A nanobody against a Rieske (2Fe-2S) protein

The target was a Rieske (2Fe-2S) protein from a Planctomycetota bacterium, or possibly one domain of it: MSSELQPDTESGTRWTPLVPLADLPTDGEGRTVELNGFRLAVFHLDGEVRVVDDECPHAGASLGAGICVSGEVTCPWHGWHFRLSDGENTDGLPERVAVYAARVSAEGIVEAVLG

The starting binder was a nanobody, numbered here sequentially along its chain: QVQLVESGGGLVQAGGTLKLSCAASGSISDFNIMAWYRQAPGKQRELVASISSNGRRLYADSVKGRFTISKDNAENTLYLRMNSLKPEDTAVYYCKALEVLNGEPHTYWGQGTQVTVSS

Here is the predicted structure of the unmutated complex.
């Protein structure tokens, strides 16, 4: 433990385990995870994990049932696109999706900050 | 039940061009997303390119600028034009279609077509 009085206690950050990394597709498909009142879309692509709200803001479709290419997810219903790094709609529309901080634990579990 | 059949694969020298086709047994205007995937021996399948119902096209970084996805709704066919081919493009290429029926996603896959790029 570093003597620097680490800032993690200042944040109150809680990392919630979601799903083993090994259970995620790496081919651009995602996985929907439901837990603690959240419905989340989880992607593992290009060595990075991304966690966003699963509900597309247009009509509520599952983004985890969509596909991810080059950091953008395509919603399966009407083809809206969102950048997974910041949740911005990349078709020029104002709607966004929430993005959650995500990491992979030493045990190989995808974790996110939910709240 | 939609069937997808890929064709146009083959052996080509590095730097060459191929055009893959994916013929659907039904109307492709009903598909919400169509895509090309590829799988090299001993590797996991990877998404190469997609086209959504609003016409927007996305590409994996490894093929961007070299590959073009397109579709012809009148011929019910998806295409992948592959230029400047490299040995690392060697793979079986698969066509995928996703259709949402009554709020439920349904996925269809083709059987694949082999692309081999010799150095």
């Amino acid at each position: 433990m570093s003597s620097e009085l680490q800032p993690d206690t200042e944040s109150g950050t809680r990392w919630t385990p979601l799903v083993p990394l090994a259970d995620l597709p790496t081919d651009g498909e995602g996985r929907t995870v439901e837990l603690n009142g959240f419905r989340l879309a989880v992607f593992h692509l290009d060595g990075e994990v991304r966690v966003v709200d699963d509900e597309c803001p247009h009509a509520g479709a599952s983004l985890g049932a969509g596909i991810c290419v080059s950091g953008e997810v395509t919603c399966p219903w009407h083809g809206w696109h969102f950048r997974l790094s910041d949740g911005e709609n990349t078709d020029g529309l104002p709607e966004r999706v929430a993005v959650y901080a995500a990491r992979v634990s030493a045990e190989g579990i995808v974790e996110a900050v939910l709240g | 039940q939609v069937q997808l059949v890929e064709s146009g694969g083959g052996l080509v020298q590095a730097g060459g061009t191929l055009k893959l086709s994916c013929a659907a047994s039904g109307s492709i205007s009903d598909f919400n997303i169509m895509a090309w995937y590829r799988q090299a021996p001993g590797k996991q399948r990877e998404l190469v390119a997609s086209i959504s119902s609003n016409g927007r096209r996305l590409y994996a970084d490894s093929v961007k600028g070299r590959f073009t996805i397109s579709k012809d709704n009148a011929e019910n066919t998806l295409y992948l034009r592959m230029n400047s081919l490299k040995p690392e493009d060697t793979a079986v290429y698969y066509c995928k279609a996703l259709e949402v029926l009554n709020g439920e996603p349904h996925t269809y896959w083709g059987q694949g077509t082999q692309v081999t790029v010799s150095s």

All structures and binding changes came from computed predictions of each variant's interface, and none was measured.

The first variant paired R56T and Y59R in the binder's CDR2, and was predicted to diminish binding greatly. Arg56 had formed salt bridges with the target's Glu72 and Asp91, hydrogen-bonded to Thr90 and rested against His81, whereas Tyr59 had only grazed the target. The variant could not be placed with confidence. Threonine lacks arginine's reach and charge, making position 56 the likelier cause, though the edits were not separated.

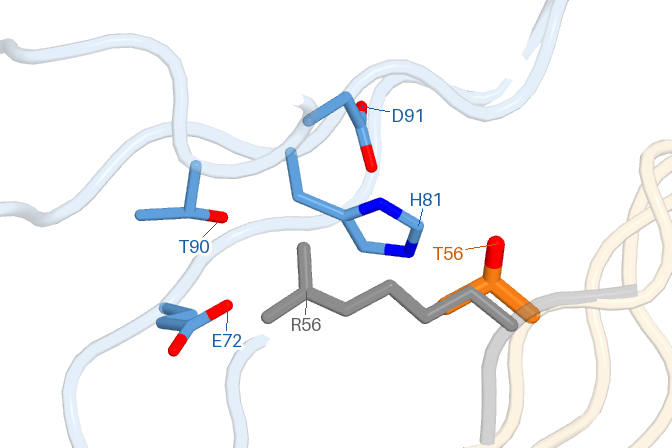
R56T beside the target's Glu72, His81, Thr90 and Asp91, with the old side chain gray, the new one orange and target residues blue. In every panel, a dashed line is a polar contact in that particular model; some don't hold up in repeat predictions, and the text doesn't count them.

In CDR3, L98V with V100I was predicted to diminish binding. Leu98 had lain against the target's Pro76, and the shorter valine made no stable contact. Ile100 met the target's Pro76 and Trp77 much as Val100 had. Lost nonpolar contact at position 98 may have been responsible, even though the binder's Ile33 now reached Pro76.

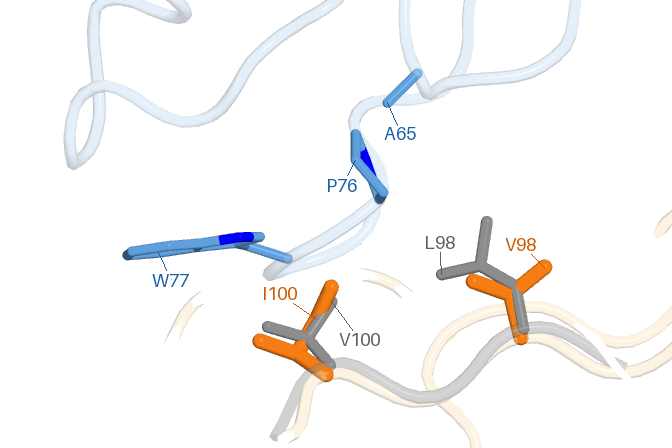
L98V and V100I near the target's Ala65, Pro76 and Trp77.

P105V, also in CDR3, was predicted to boost binding. Proline had only brushed the target's Ala65, but valine settled against both Ala65 and Pro76. A small, branched hydrocarbon suits such a nonpolar patch, and the fuller contact probably explained the gain. This variant replaced the starting design as the running best.

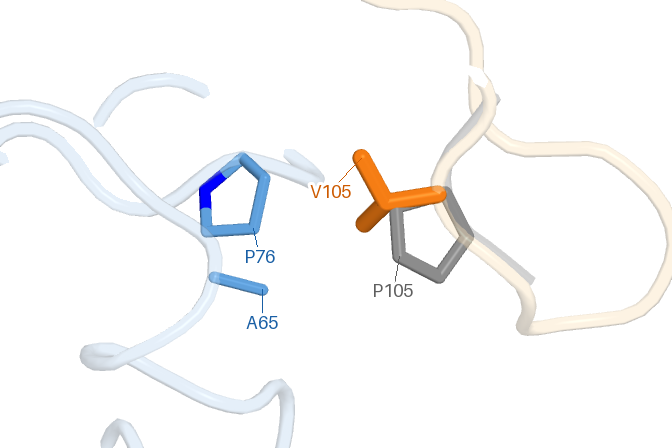
P105V with the target's Ala65 and Pro76.

Combining I33M in CDR1 with V105E brought a large predicted drop in binding. Met33 kept isoleucine's contacts with the target's Ile67 and Thr74 and added Pro76. Glu105 stayed against the target's Ala65 and Pro76 and hydrogen-bonded to Trp77, while the binder's Asn32 lost its bond to the Pro76 backbone. Placing a carboxylate against nonpolar groups costs it water, a penalty that may have outweighed the added contacts.

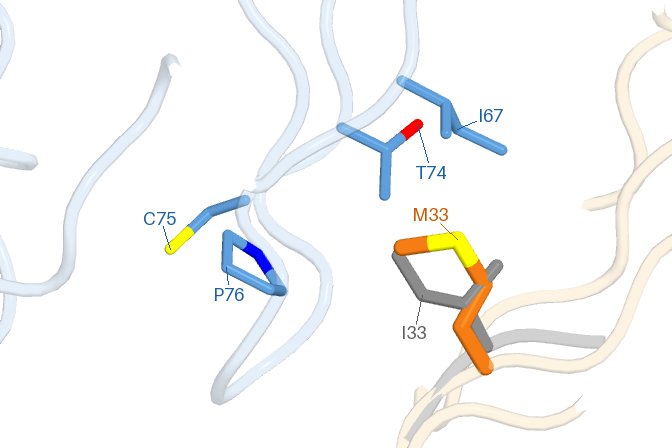
I33M among the target's Ile67, Thr74, Cys75 and Pro76.

N32Y in CDR1 and S53N in CDR2 were together predicted to diminish binding sharply. Asn32 had hydrogen-bonded to the backbone of the target's Pro76 and Trp77, but tyrosine merely leaned on Cys75 and Pro76. Asn53, like serine, hardly touched the target, and the binder's Asn54 lost its bond to the backbone of the target's Gly79.

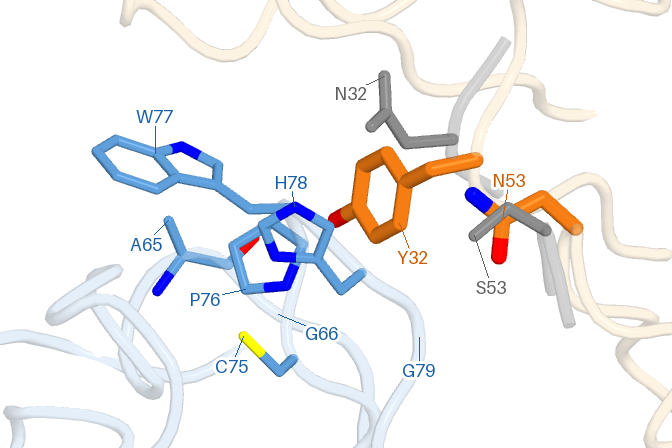
N32Y and S53N near the target's Ala65, Gly66 and the stretch from Cys75 to Gly79.

N32Y alone was also predicted to diminish binding greatly, so the loss did not require S53N. The ring lay against the target's Pro76, Trp77 and His78, again without asparagine's backbone bonds, and the binder's Asn54 switched its hydrogen bond from Gly79 to Asp91. This target loop apparently suited a compact amide that could pair with its backbone better than a bulky ring.

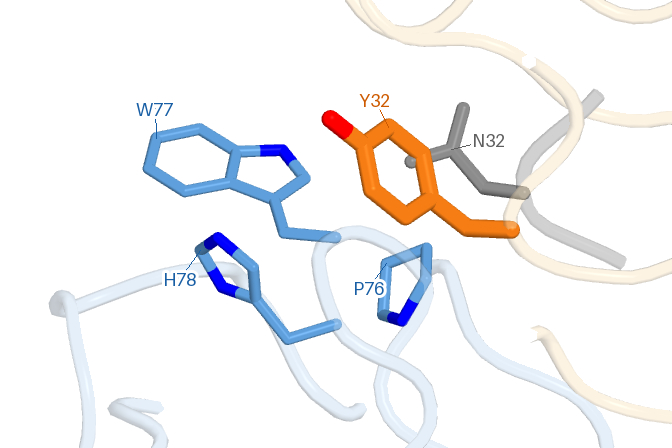
N32Y beside the target's Pro76, Trp77 and His78.

With L98I, predicted binding was essentially unchanged. In the running best, Leu98 only skimmed the target's Ala65, and isoleucine similarly skimmed Ile67 and Pro76. Exchanging nonpolar side chains of equal size seemed to matter little at so light a contact, and leucine stayed.

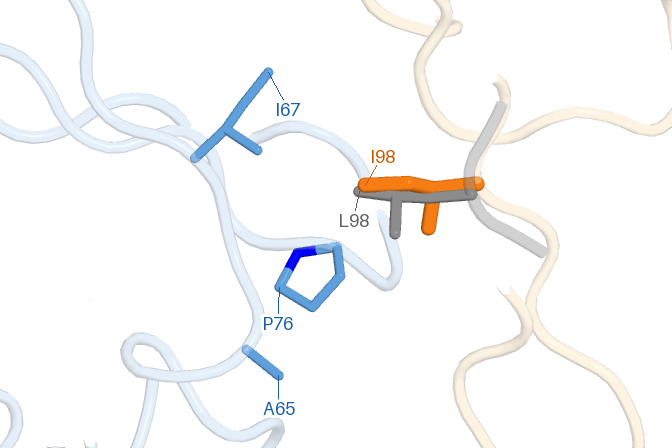
L98I near the target's Ala65, Ile67 and Pro76.

R56L was predicted to diminish binding severely. It removed the charged group that bridged the target's Glu72 and Asp91 and hydrogen-bonded to His81 and Thr90, and no reliable bound arrangement emerged. Leucine can offer nonpolar contact but cannot pair with a carboxylate. As a lone edit, it supported the inference that the binder's Arg56 anchored the complex.

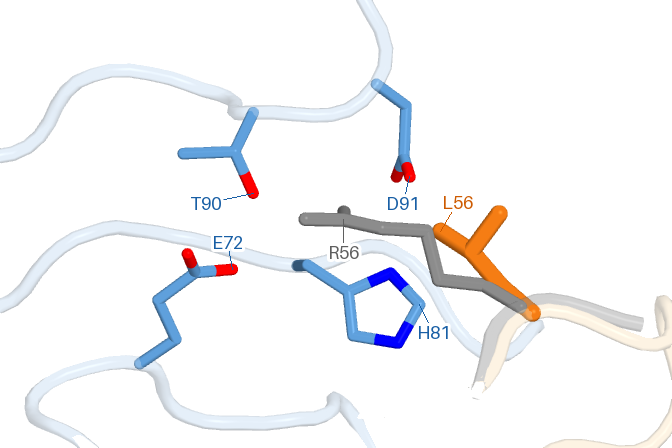
R56L with the target's Glu72, His81, Thr90 and Asp91.

The CDR2 edit L58I was predicted to diminish binding. Both leucine and isoleucine lay against the target's Val69, Glu72 and His81, so the contacts did not explain the difference. Isoleucine branches closer to the backbone and may have fitted these target strands less comfortably.

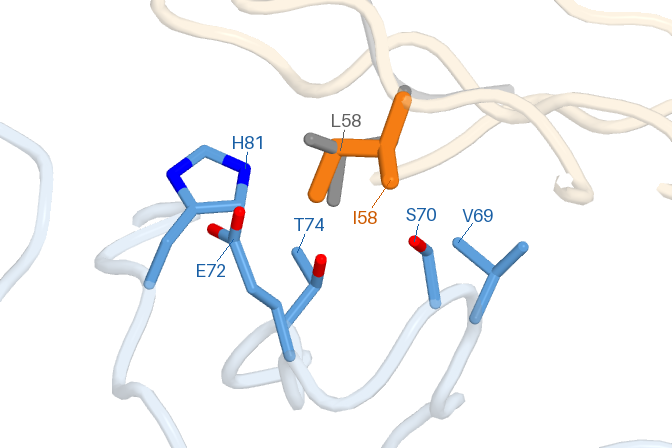
L58I facing the target's Val69, Ser70, Glu72, Thr74 and His81.

N54T in CDR2 left predicted binding about the same. Asparagine's hydrogen bond to the backbone of the target's Gly79 disappeared, and threonine made only glancing contact with His78, Gly79 and His81. That bond therefore appeared dispensable, and the running best stood.

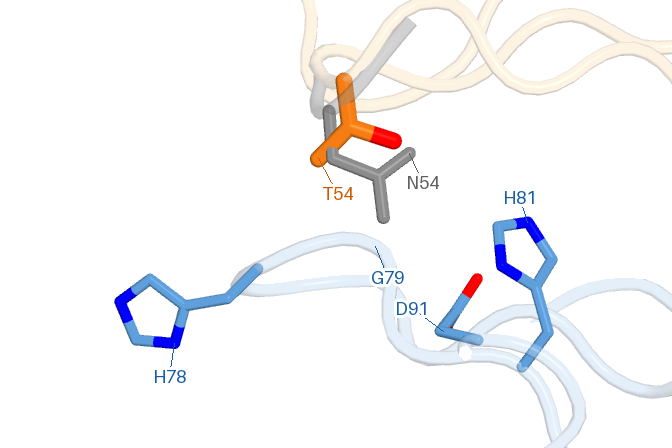
N54T near the target's His78, Gly79, His81 and Asp91.

A variant carrying R56L, L58K and the CDR3 edit G103Q was predicted to diminish binding. Leu56 touched the target's His81 and Asp91 without arginine's polar bonds. Lys58 gave up leucine's contact with Val69 but took over the salt bridge to Glu72 and hydrogen-bonded to Thr90, while Gln103 lay against Trp77, which glycine had scarcely reached. The loss was smaller than with R56L alone, perhaps because lysine restored a positive charge to the target's acidic patch, although Gln103 could also have helped.

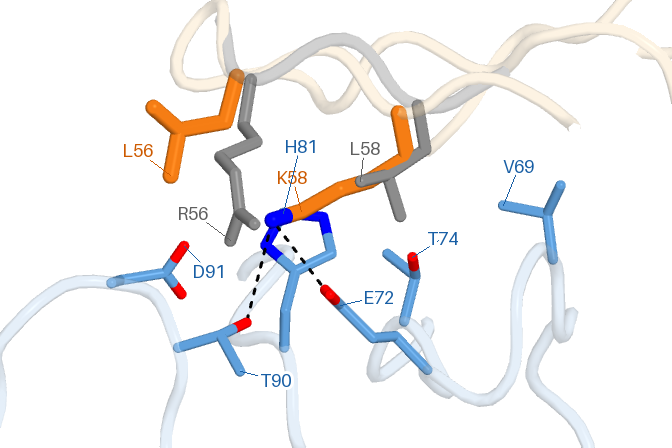
R56L and L58K with the target's Val69, Glu72, Thr74, His81, Thr90 and Asp91.

Predicted binding also diminished when N32R was joined with S52T in CDR2. Arg32 rested on the target's Pro76 and Trp77 and kept the backbone bond to Trp77, but lost the one to Pro76. Thr52, like serine, stayed at the fringe of the target's Thr74, Gly79 and His81. The binder's Asn54 and Arg56 also lost some contact. The result fitted a preference for asparagine at position 32, without isolating it.

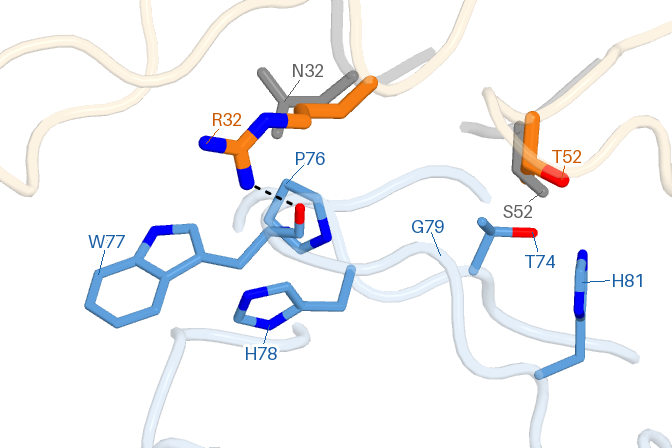
N32R and S52T near the target's Thr74, His81 and the stretch from Pro76 to Gly79.

Y59A made no appreciable difference to predicted binding. Tyrosine and alanine alike only grazed the target's Val69 and Ser70, suggesting that the ring contributed little to the interface. The edit was not carried forward.

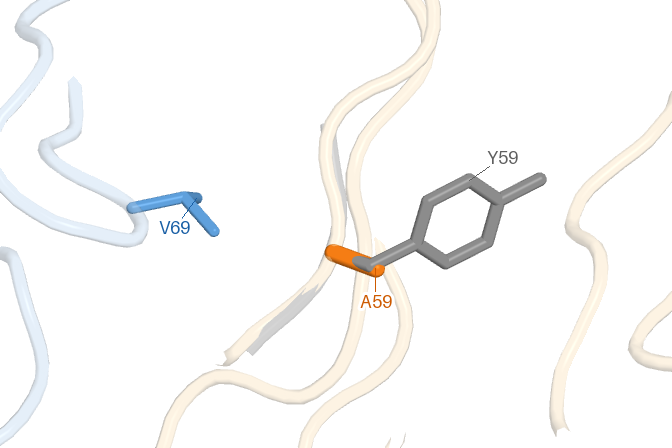
Y59A near the target's Val69.

On its own, I33M was predicted to diminish binding. Methionine met the target's Ile67 and Thr74 just as isoleucine had, so the contacts gave no clear reason, though a more flexible chain may cost more to hold in place. The drop was milder than that of the earlier pair, implying that V105E had added a penalty of its own.

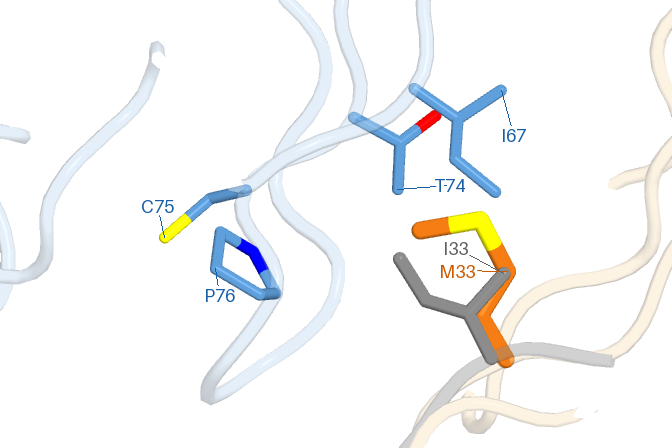
I33M beside the target's Ile67, Thr74, Cys75 and Pro76.

N54H, L58F and G103Y together were predicted to diminish binding drastically. They put rings where the binder had bonded to the target's Gly79, lain against Val69, Glu72 and His81, and brushed Trp77. The variant had no dependable placement on the target. Crowding was a plausible cause, but it could not be assigned to any single ring.

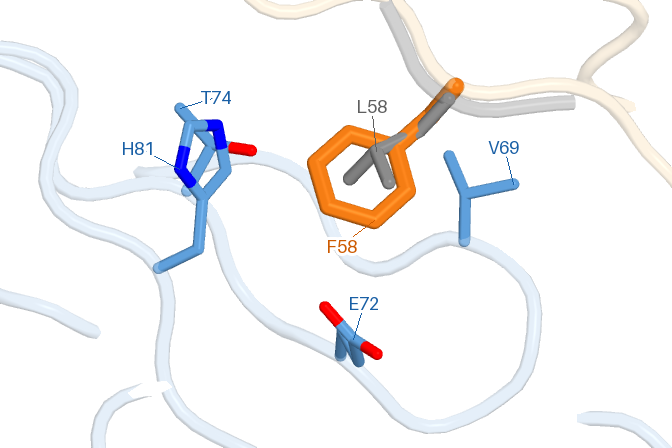
L58F with the target's Val69, Glu72, Thr74 and His81.

The combination of D30N in CDR1 with S52D and N54T was predicted to boost binding. Position 30 made no stable contact before or after. Where Ser52 had hardly engaged the target, aspartate lay against Thr74 and hydrogen-bonded to His81, whose ring can donate such a bond to a carboxylate. Thr54 rested on the target's Gly79 instead of bonding to it, while the binder's Arg56 and Leu58 stopped nestling against Thr90 and His81, respectively. Since N54T alone had been neutral, Asp52 was a plausible source of the gain, but it was never tested separately. All three edits entered the running best.

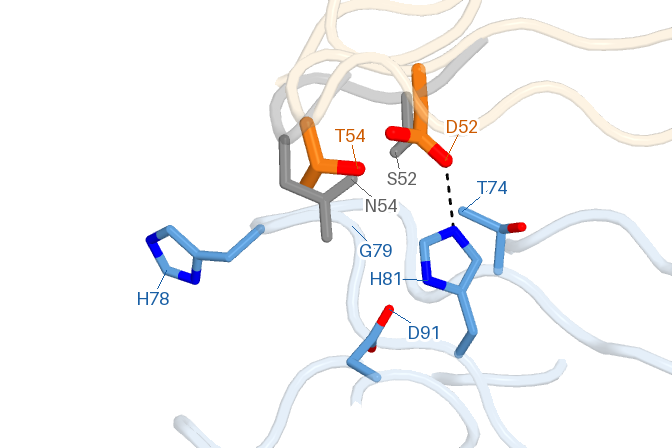
S52D and N54T near the target's Thr74, His78, Gly79, His81 and Asp91.

Made in this new background, L58I was predicted to diminish binding greatly. Leucine had touched the target's Val69 and Glu72, whereas isoleucine kept only Val69, and the binder's Val100 lost contact with Pro76. Isoleucine had now fallen short in both backgrounds, suggesting that shape mattered here as well as nonpolar character.

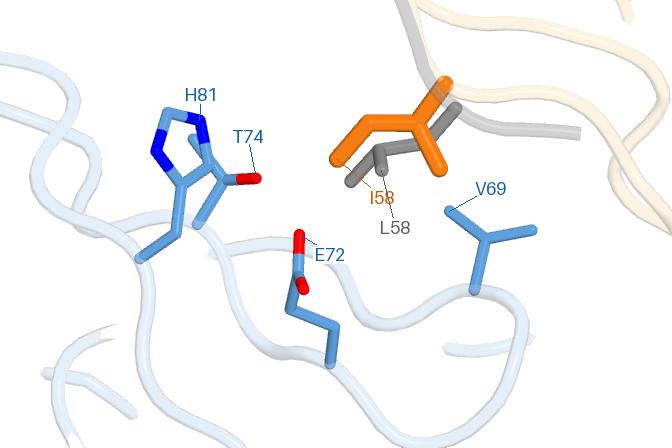
L58I beside the target's Val69, Glu72, Thr74 and His81.

S53I with the CDR3 edit T107N was predicted to boost binding. Ser53 had barely reached the target's His78, and the larger isoleucine lay against it, while position 107 had no stable contact in either form. The binder's framework residue Leu47 gained a backbone hydrogen bond with the target's Asp27, and Val100 lost contact with Pro76. Nonpolar cover for the histidine may have driven the gain, though the edits were not separated. Both were kept.

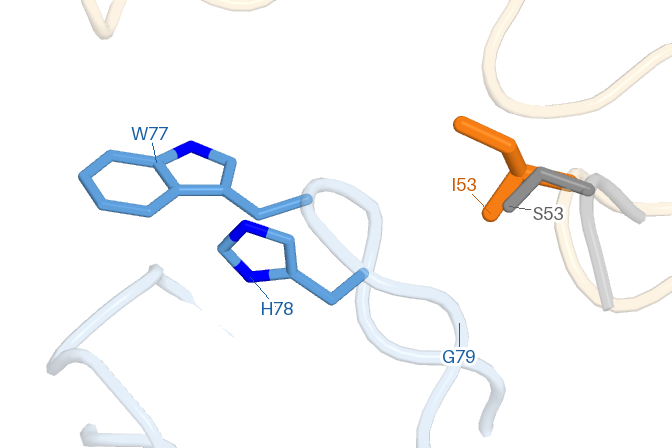
S53I near the target's Trp77, His78 and Gly79.

That variant was the best overall. It carried D30N, S52D, S53I, N54T, P105V and T107N, had a confidently modelled interface, and was predicted to bind far better than the starting design: QVQLVESGGGLVQAGGTLKLSCAASGSISNFNIMAWYRQAPGKQRELVASIDITGRRLYADSVKGRFTISKDNAENTLYLRMNSLKPEDTAVYYCKALEVLNGEVHNYWGQGTQVTVSS

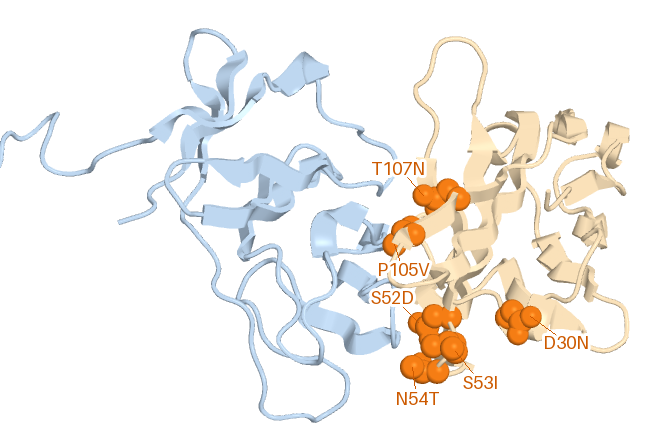
The whole final complex, with the target pale blue, the binder pale orange and the side chains that differ from the start as orange spheres.

Against this target, the predictions favored a long, positively charged arginine at binder position 56 to bridge the target's Glu72 and Asp91, and a compact asparagine at 32 to bond with the backbone of Pro76 and Trp77. They favored nonpolar side chains of particular shapes around these anchors: isoleucine at 33 against Ile67 and Thr74, leucine at 58 against Val69, valine at 105 against Ala65 and Pro76, and leucine or isoleucine at 98. Aspartate at 52, bonding to the target's His81, and isoleucine at 53, covering His78, were favored only as parts of combined edits. The binder's Tyr37, Gln44, Arg45, Leu47 and Lys96 met the target's Thr26, Asp27 and Glu29, but were never varied.

Binder position 54 tolerated threonine and position 59 tolerated alanine. The predictions argued against removing the charge at 56, placing tyrosine at 32, or substituting the seemingly similar methionine at 33 or isoleucine at 58. With less certainty, because those edits came in combinations, they also disfavored glutamate at 105, arginine at 32, shortening position 98 and adding several rings at once.